Student: A tyrosine on one of the target's strands lies right under the antibody's CDR-H3 loop. The target is a bacterial GIY-YIG domain-containing protein, and the binder is an Fv.

Target: MYYFYILRCSDSSLYCGMTSNLEKRVGEHNSNSSKGAKYLRSKKPVVLVYSETFPDIKTAMNRELQIKRWTKDKKEALIKGDVELLKKL

Starting Fv: VH: EVQLVQSGAEVKKPGASVKVSCKASGYTIRLWISHWVRQAPGQGLEWIGYIYAQNGETTYRRKFQGRVTMTADTSTSTVYMELSSLRSEDTAVYYCARGLSLSPTTVTLDYWGQGTLVTVSS VL: DVQVTQSPSSLSASVGDRVTITCRSSQSLTDEDLGNVLSWYLHKPGKAPQLLIYEASNRASGVPDRFSGSGSGTDFTLTISSLQPEDFATYYCQQGLPGSTTFGQGTKVEIK

Predicted starting complex, target first:
């Protein structure tokens, strides 16, 4: 199983990623180790706020590419489950 | 291995309350949404609501608003559903279930508890 | 709330048969940003429901290849290509819209 995920950073920004293990990956991003994303080191702690599940890596990659292009407001609507707002954005 | 184990069957009188527990293993409930669904005798499945265990945020189907309370205890990996002011039509098997994803926007339920029969009889 | 209706309500079949179950929604379940918000479940008496298909066509983990899902918009289909003894059960479709998810009435698949 593969996961697309969105983190809330300490500065309230959003970070999108993909992994095969959500708990491990979130732990890596919040650790002091070099395994977490460099971009996130100044933005800890990060909180998992959204995920989607896929059977294969290709489908997860396509979804990540799609959502990365969205505005912050559209990602926020997705996170909150506001489908009516999501449709307008 | 993901498992959801529920508390045992209950018999209640009208007007009482029931609290069903659901203990999760094989995953961290803090990173997932937990749902409750019921099936009355001879009826289909009916979604009740969900809880996001990380922050305690809940959403309930409108018909249950005011009668249902969901809580989570991440230290024991357990979620609870309490239904108050019981009526005979609340007789059902109550299931907890895990959302396939941490997404309130699309609801899919990948792992389910074994069910808890709640019987409400006068 | 968006309603989903299954057809047939029940059917009788033999091991090895191809089985097709349809699910019709009162509104489109296809969205540019969310995909097809439709899932299929298997449920046997005394057991927990089991997820078979999500997003109309994705098999859940551990689900055999004989199960497939298709469709978009308001019309969706679950197909069992060669029915096995363990497949006699009740099947449910589910629309997964937030705050108002609903299940179909079920389709009971019985041995002939």

How should I read the designs?

Tutor: That tyrosine is Y50. Target residues have no prefix, while H: and L: mark the antibody's heavy and light chains, each numbered sequentially. Every verdict on binding comes from a prediction of the interface, so structures and outcomes alike are computed, not measured. Each design is made from the running best and compared with it.

Student: What does H:T105Q do?

Tutor: Predicted affinity falls sharply. In CDR-H3, H:T105 rests against L78 and G81 and hydrogen-bonds to their backbones. With glutamine, no reliable pose emerges. It is still polar, but probably too long for such a close approach.

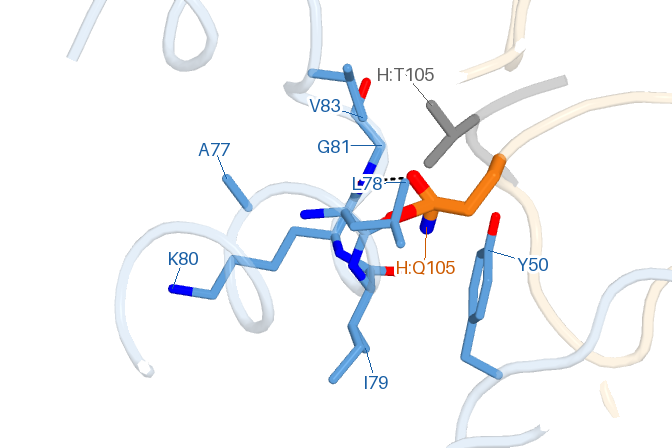
H:T105Q near Y50, L78 and G81, with the old side chain gray, the new one orange and target residues blue. In every panel, a dashed line is a polar contact in that particular model; a bond that most other predictions lack is treated as absent in the text.

Student: And H:L100T+H:S101L, in the same loop?

Tutor: The pair is computed to be strongly unfavorable. H:L100 lies against T53 and hydrogen-bonds to it through its own backbone, while H:S101 touches E52 and bonds to both the side chain and backbone of T53. The variant cannot be placed with confidence. Losing the serine hydroxyl is a plausible cause, but the two edits cannot be separated.

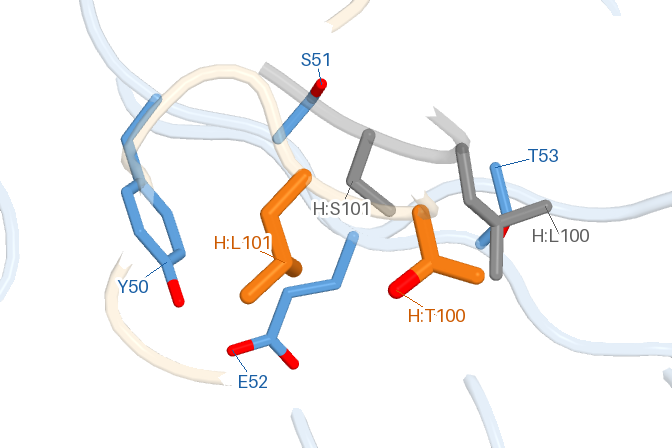
H:L100T+H:S101L beside S51, E52 and T53.

Student: What about H:S101D alone?

Tutor: The modelled interface deteriorates badly, leaving no dependable pose. Aspartate cannot donate a hydrogen bond as serine does, and it brings negative charge beside E52. Either could upset the pairing with T53.

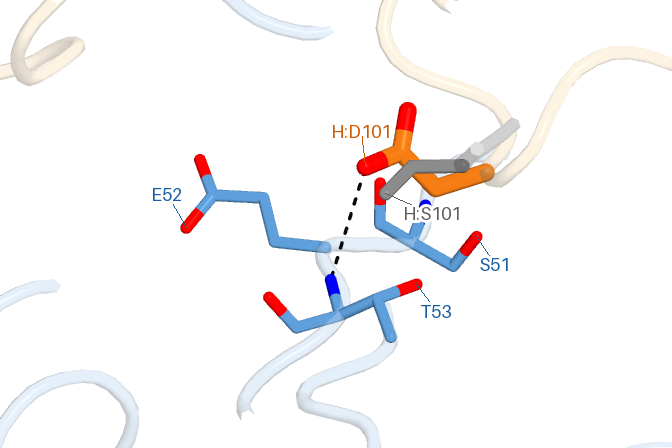
H:S101D with S51, E52 and T53.

Student: How does H:P104S fare?

Tutor: Predicted affinity falls. The proline ring sits against Y50 and G81. Serine instead hydrogen-bonds to the backbones of I79 and G81, but H:S101 loses its bonds to T53, and H:S103 its bond to Y50. Proline likely holds the loop in a shape that serves its neighbors.

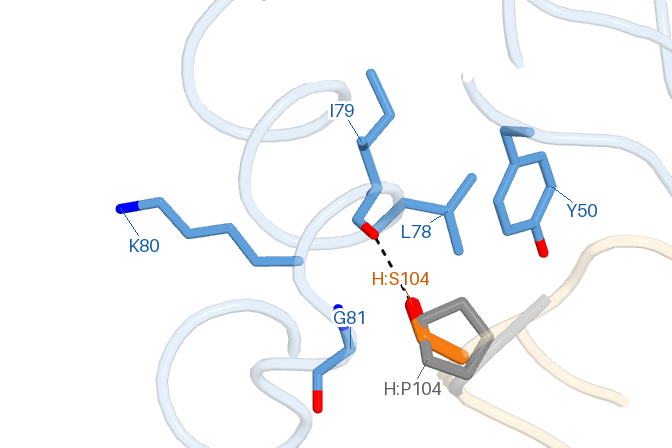
H:P104S near Y50, I79 and G81.

Student: On the light chain, what happens with L:L34N?

Tutor: It is computed to be highly unfavorable. L:L34, in CDR-L1, nestles against V83 and L86, a hydrophobic patch on a helix. Asparagine is similar in size, but its amide presumably gives up water there for little return, and the docking becomes uncertain.

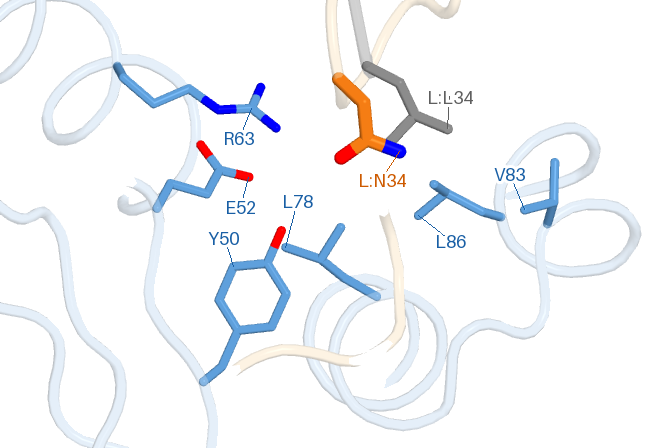
L:L34N overlaid on the earlier pose, near L78, V83 and L86.

Student: And L:D31E?

Tutor: Predicted affinity is essentially unchanged, so the start remains the running best. This CDR-L1 aspartate only grazes K87, whereas the longer glutamate forms a salt bridge with it. Meanwhile, H:T105 stops packing against G81. The changes may offset each other, or the bridge may be worth little in competition with water.

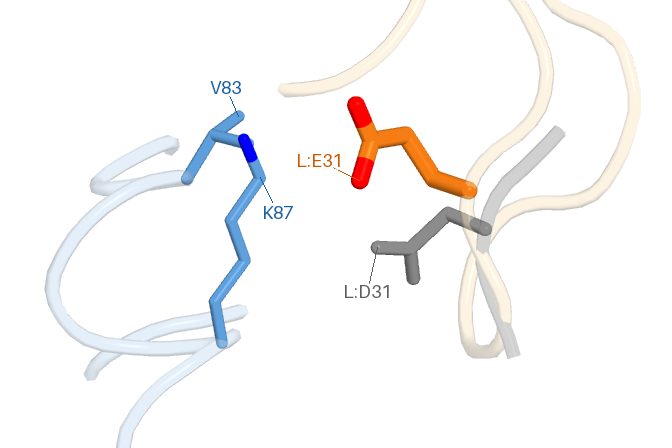
L:D31E with V83 and K87.

Student: What comes of H:Y52I?

Tutor: Predicted affinity rises, and this becomes the running best. In CDR-H2, H:Y52 hydrogen-bonds to the backbone of L48, while isoleucine makes no lasting target contact. The contacts do not explain the gain.

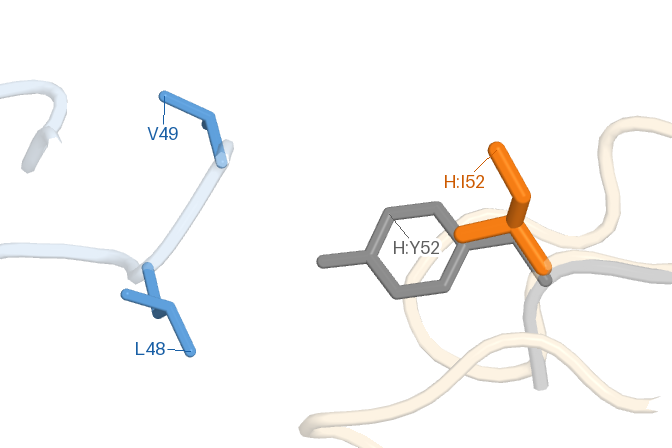
H:Y52I beside L48 and V49.

Student: On that background, how is H:L100E+L:D33E?

Tutor: The modelled interface deteriorates severely, with no trustworthy pose. In the running best, L:D33 forms a salt bridge with K74, leans on W70 and hydrogen-bonds to R63 through its own backbone. Glutamate may overreach that arrangement, while H:L100E puts a charge where leucine covers T53. Either or both could be responsible.

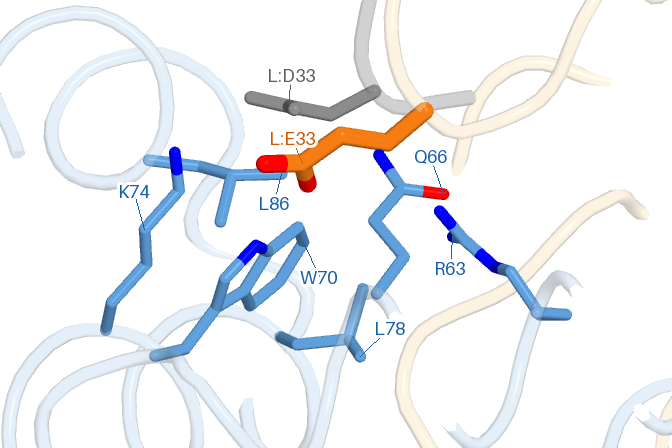
L:D33E overlaid on the earlier pose, near R63, W70 and K74.

Student: What about H:L100Y+L:S61Y?

Tutor: Predicted affinity falls steeply, and the binder's placement is unresolved. H:L100 fits against T53, and L:S61 in CDR-L2 merely brushes M1. An aromatic ring might crowd either spot, but this design cannot say which.

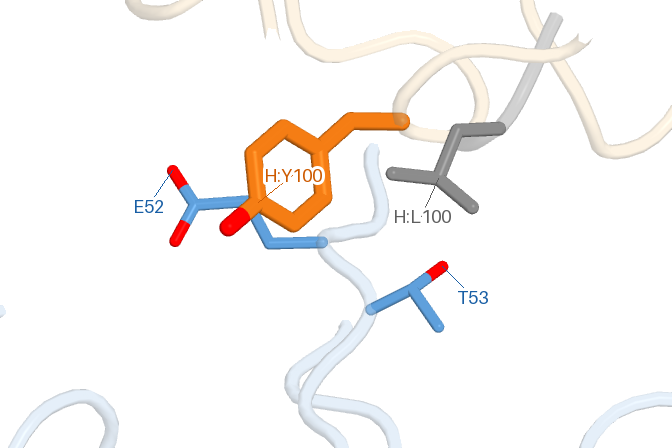
H:L100Y beside E52 and T53.

Student: And L:D33G+L:L34Y?

Tutor: Together they are computed to be unfavorable. Glycine keeps the backbone bond to R63 but gives up W70 and the K74 salt bridge. Tyrosine still covers V83 and L86, and reaches K87 too. Other contacts shift: the L:E32 backbone gains a bond to Q66, for example, while H:P104 leaves Y50. Losing the aspartate may outweigh the gains, though neither edit is isolated.

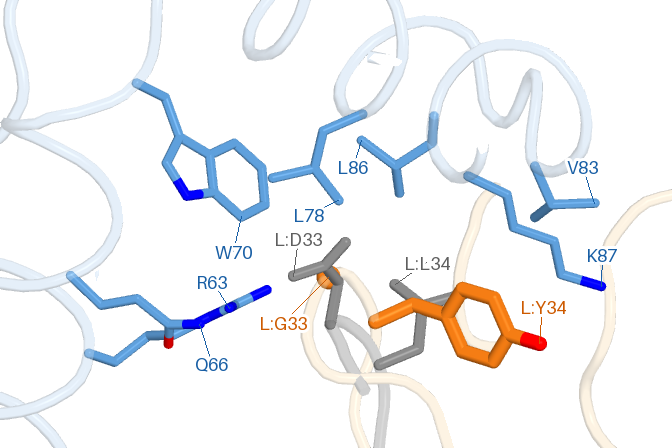
L:D33G+L:L34Y among R63, W70, V83, L86 and K87.

Student: How does L:L34E compare with the running best?

Tutor: There is a large fall in predicted affinity. A carboxylate replaces the leucine against V83 and L86, and no convincing pose remains. As with asparagine, the likely trouble is a strongly polar group on a greasy patch. Tyrosine, which keeps those contacts, at least offers a nonpolar ring.

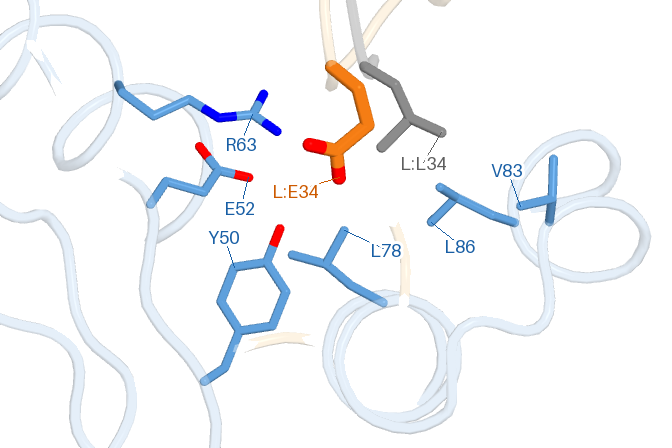
L:L34E overlaid on the earlier pose, near L78, V83 and L86.

Student: What does H:A53P+L:T101S do?

Tutor: The modelled interface improves, and both edits join H:Y52I in the running best. Neither position, in CDR-H2 and CDR-L3 respectively, touches the target consistently before or after. Proline might stiffen its loop, but the contacts offer no explanation, and neither edit can take the credit alone.

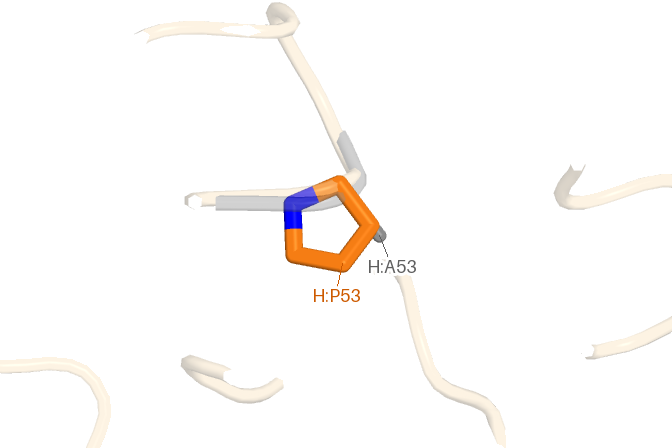
H:A53P, with no target residue near enough to be drawn.

Student: And H:L31T+H:P104Y?

Tutor: That combination is computed to be very unfavorable, with no settled pose. H:L31 in CDR-H1 lies against E23 and L48, and H:P104 now fits among Y50, I79, K80 and G81. Threonine offers less nonpolar surface, while tyrosine adds bulk and removes proline's constraint. Both might contribute.

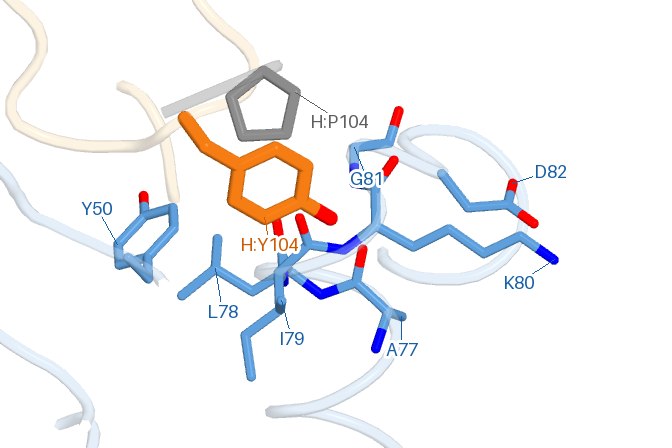
H:P104Y overlaid on the earlier pose, near Y50, I79, K80 and G81.

Student: What happens with H:T105N?

Tutor: Predicted affinity holds about level, and the edit is not carried forward. In the running best, threonine simply rests against L78 and G81. Asparagine trades that for hydrogen bonds to Y50 and the L78 backbone. Given the earlier result with the longer glutamine, the position seems to suit short polar side chains.

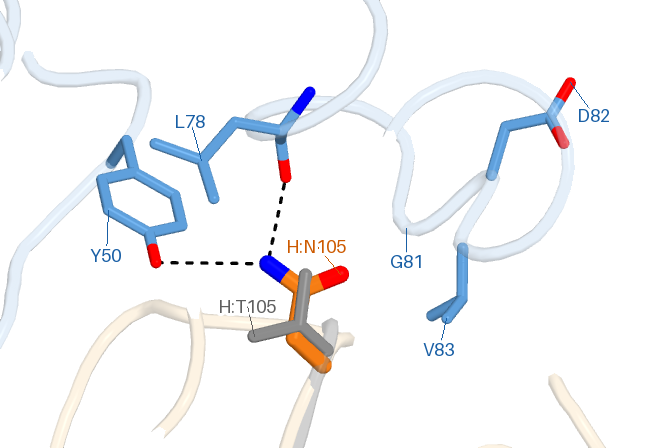
H:T105N with Y50, L78 and G81.

Student: How about H:Q54K?

Tutor: The modelled interface deteriorates. In the running best, H:Q54 of CDR-H2 lies against V47 and hydrogen-bonds to the L48 backbone. Lysine only skims V47, L48 and V49, and H:P104 loses touch with I79. An amide, able both to donate and to accept hydrogen bonds, probably matches this strand's backbone better.

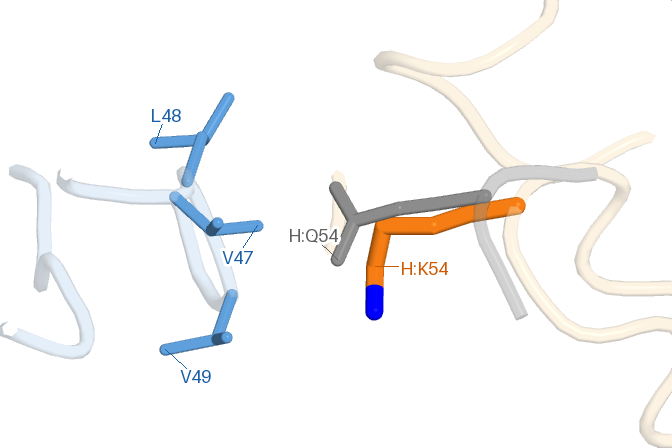
H:Q54K beside V47, L48 and V49.

Student: Which design is best overall?

Tutor: The one carrying H:Y52I+H:A53P+L:T101S, whose predicted affinity is far above that of the start.

Its sequence: VH: EVQLVQSGAEVKKPGASVKVSCKASGYTIRLWISHWVRQAPGQGLEWIGYIIPQNGETTYRRKFQGRVTMTADTSTSTVYMELSSLRSEDTAVYYCARGLSLSPTTVTLDYWGQGTLVTVSS VL: DVQVTQSPSSLSASVGDRVTITCRSSQSLTDEDLGNVLSWYLHKPGKAPQLLIYEASNRASGVPDRFSGSGSGTDFTLTISSLQPEDFATYYCQQGLPGSSTFGQGTKVEIK

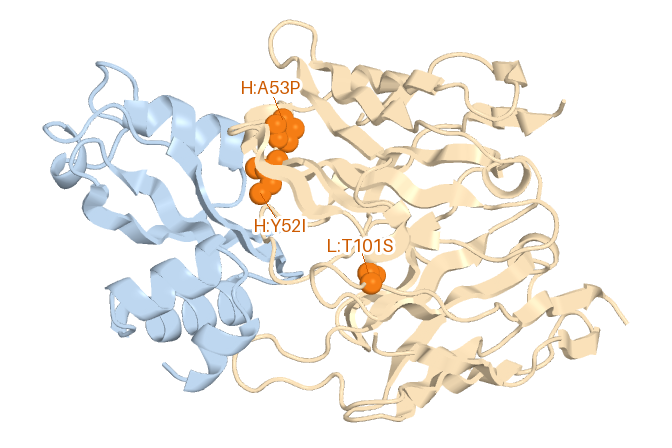
The whole final complex, with the target pale blue, the binder pale orange and side chains that differ from the start as orange spheres.

Student: So what does this target want from a binder?

Tutor: The predictions favor a CDR-H3 that follows the strand from L48 to T53, with H:L102 pairing backbone to backbone with S51 and H:S103 bonding to Y50. They prefer a small hydroxyl side chain at H:101, proline at H:104 and a short polar residue at H:105. Leucine is the safest choice at H:100, though it is never edited alone.

Around that loop, the favored design has a hydrophobic L:L34 against V83 and L86, an acidic L:D33 facing K74, and the H:Q54 amide at the L48 backbone. H:T28, H:L31 and H:W32 cover the area around Y3, L22 and E23.

The predictions argue against charge or bulk at H:101, extra length at H:105, lysine at H:54, and amides or acids at L:34. They favor keeping these contact residues and varying nearby loop positions, since none of the retained substitutions makes steady contact with the target.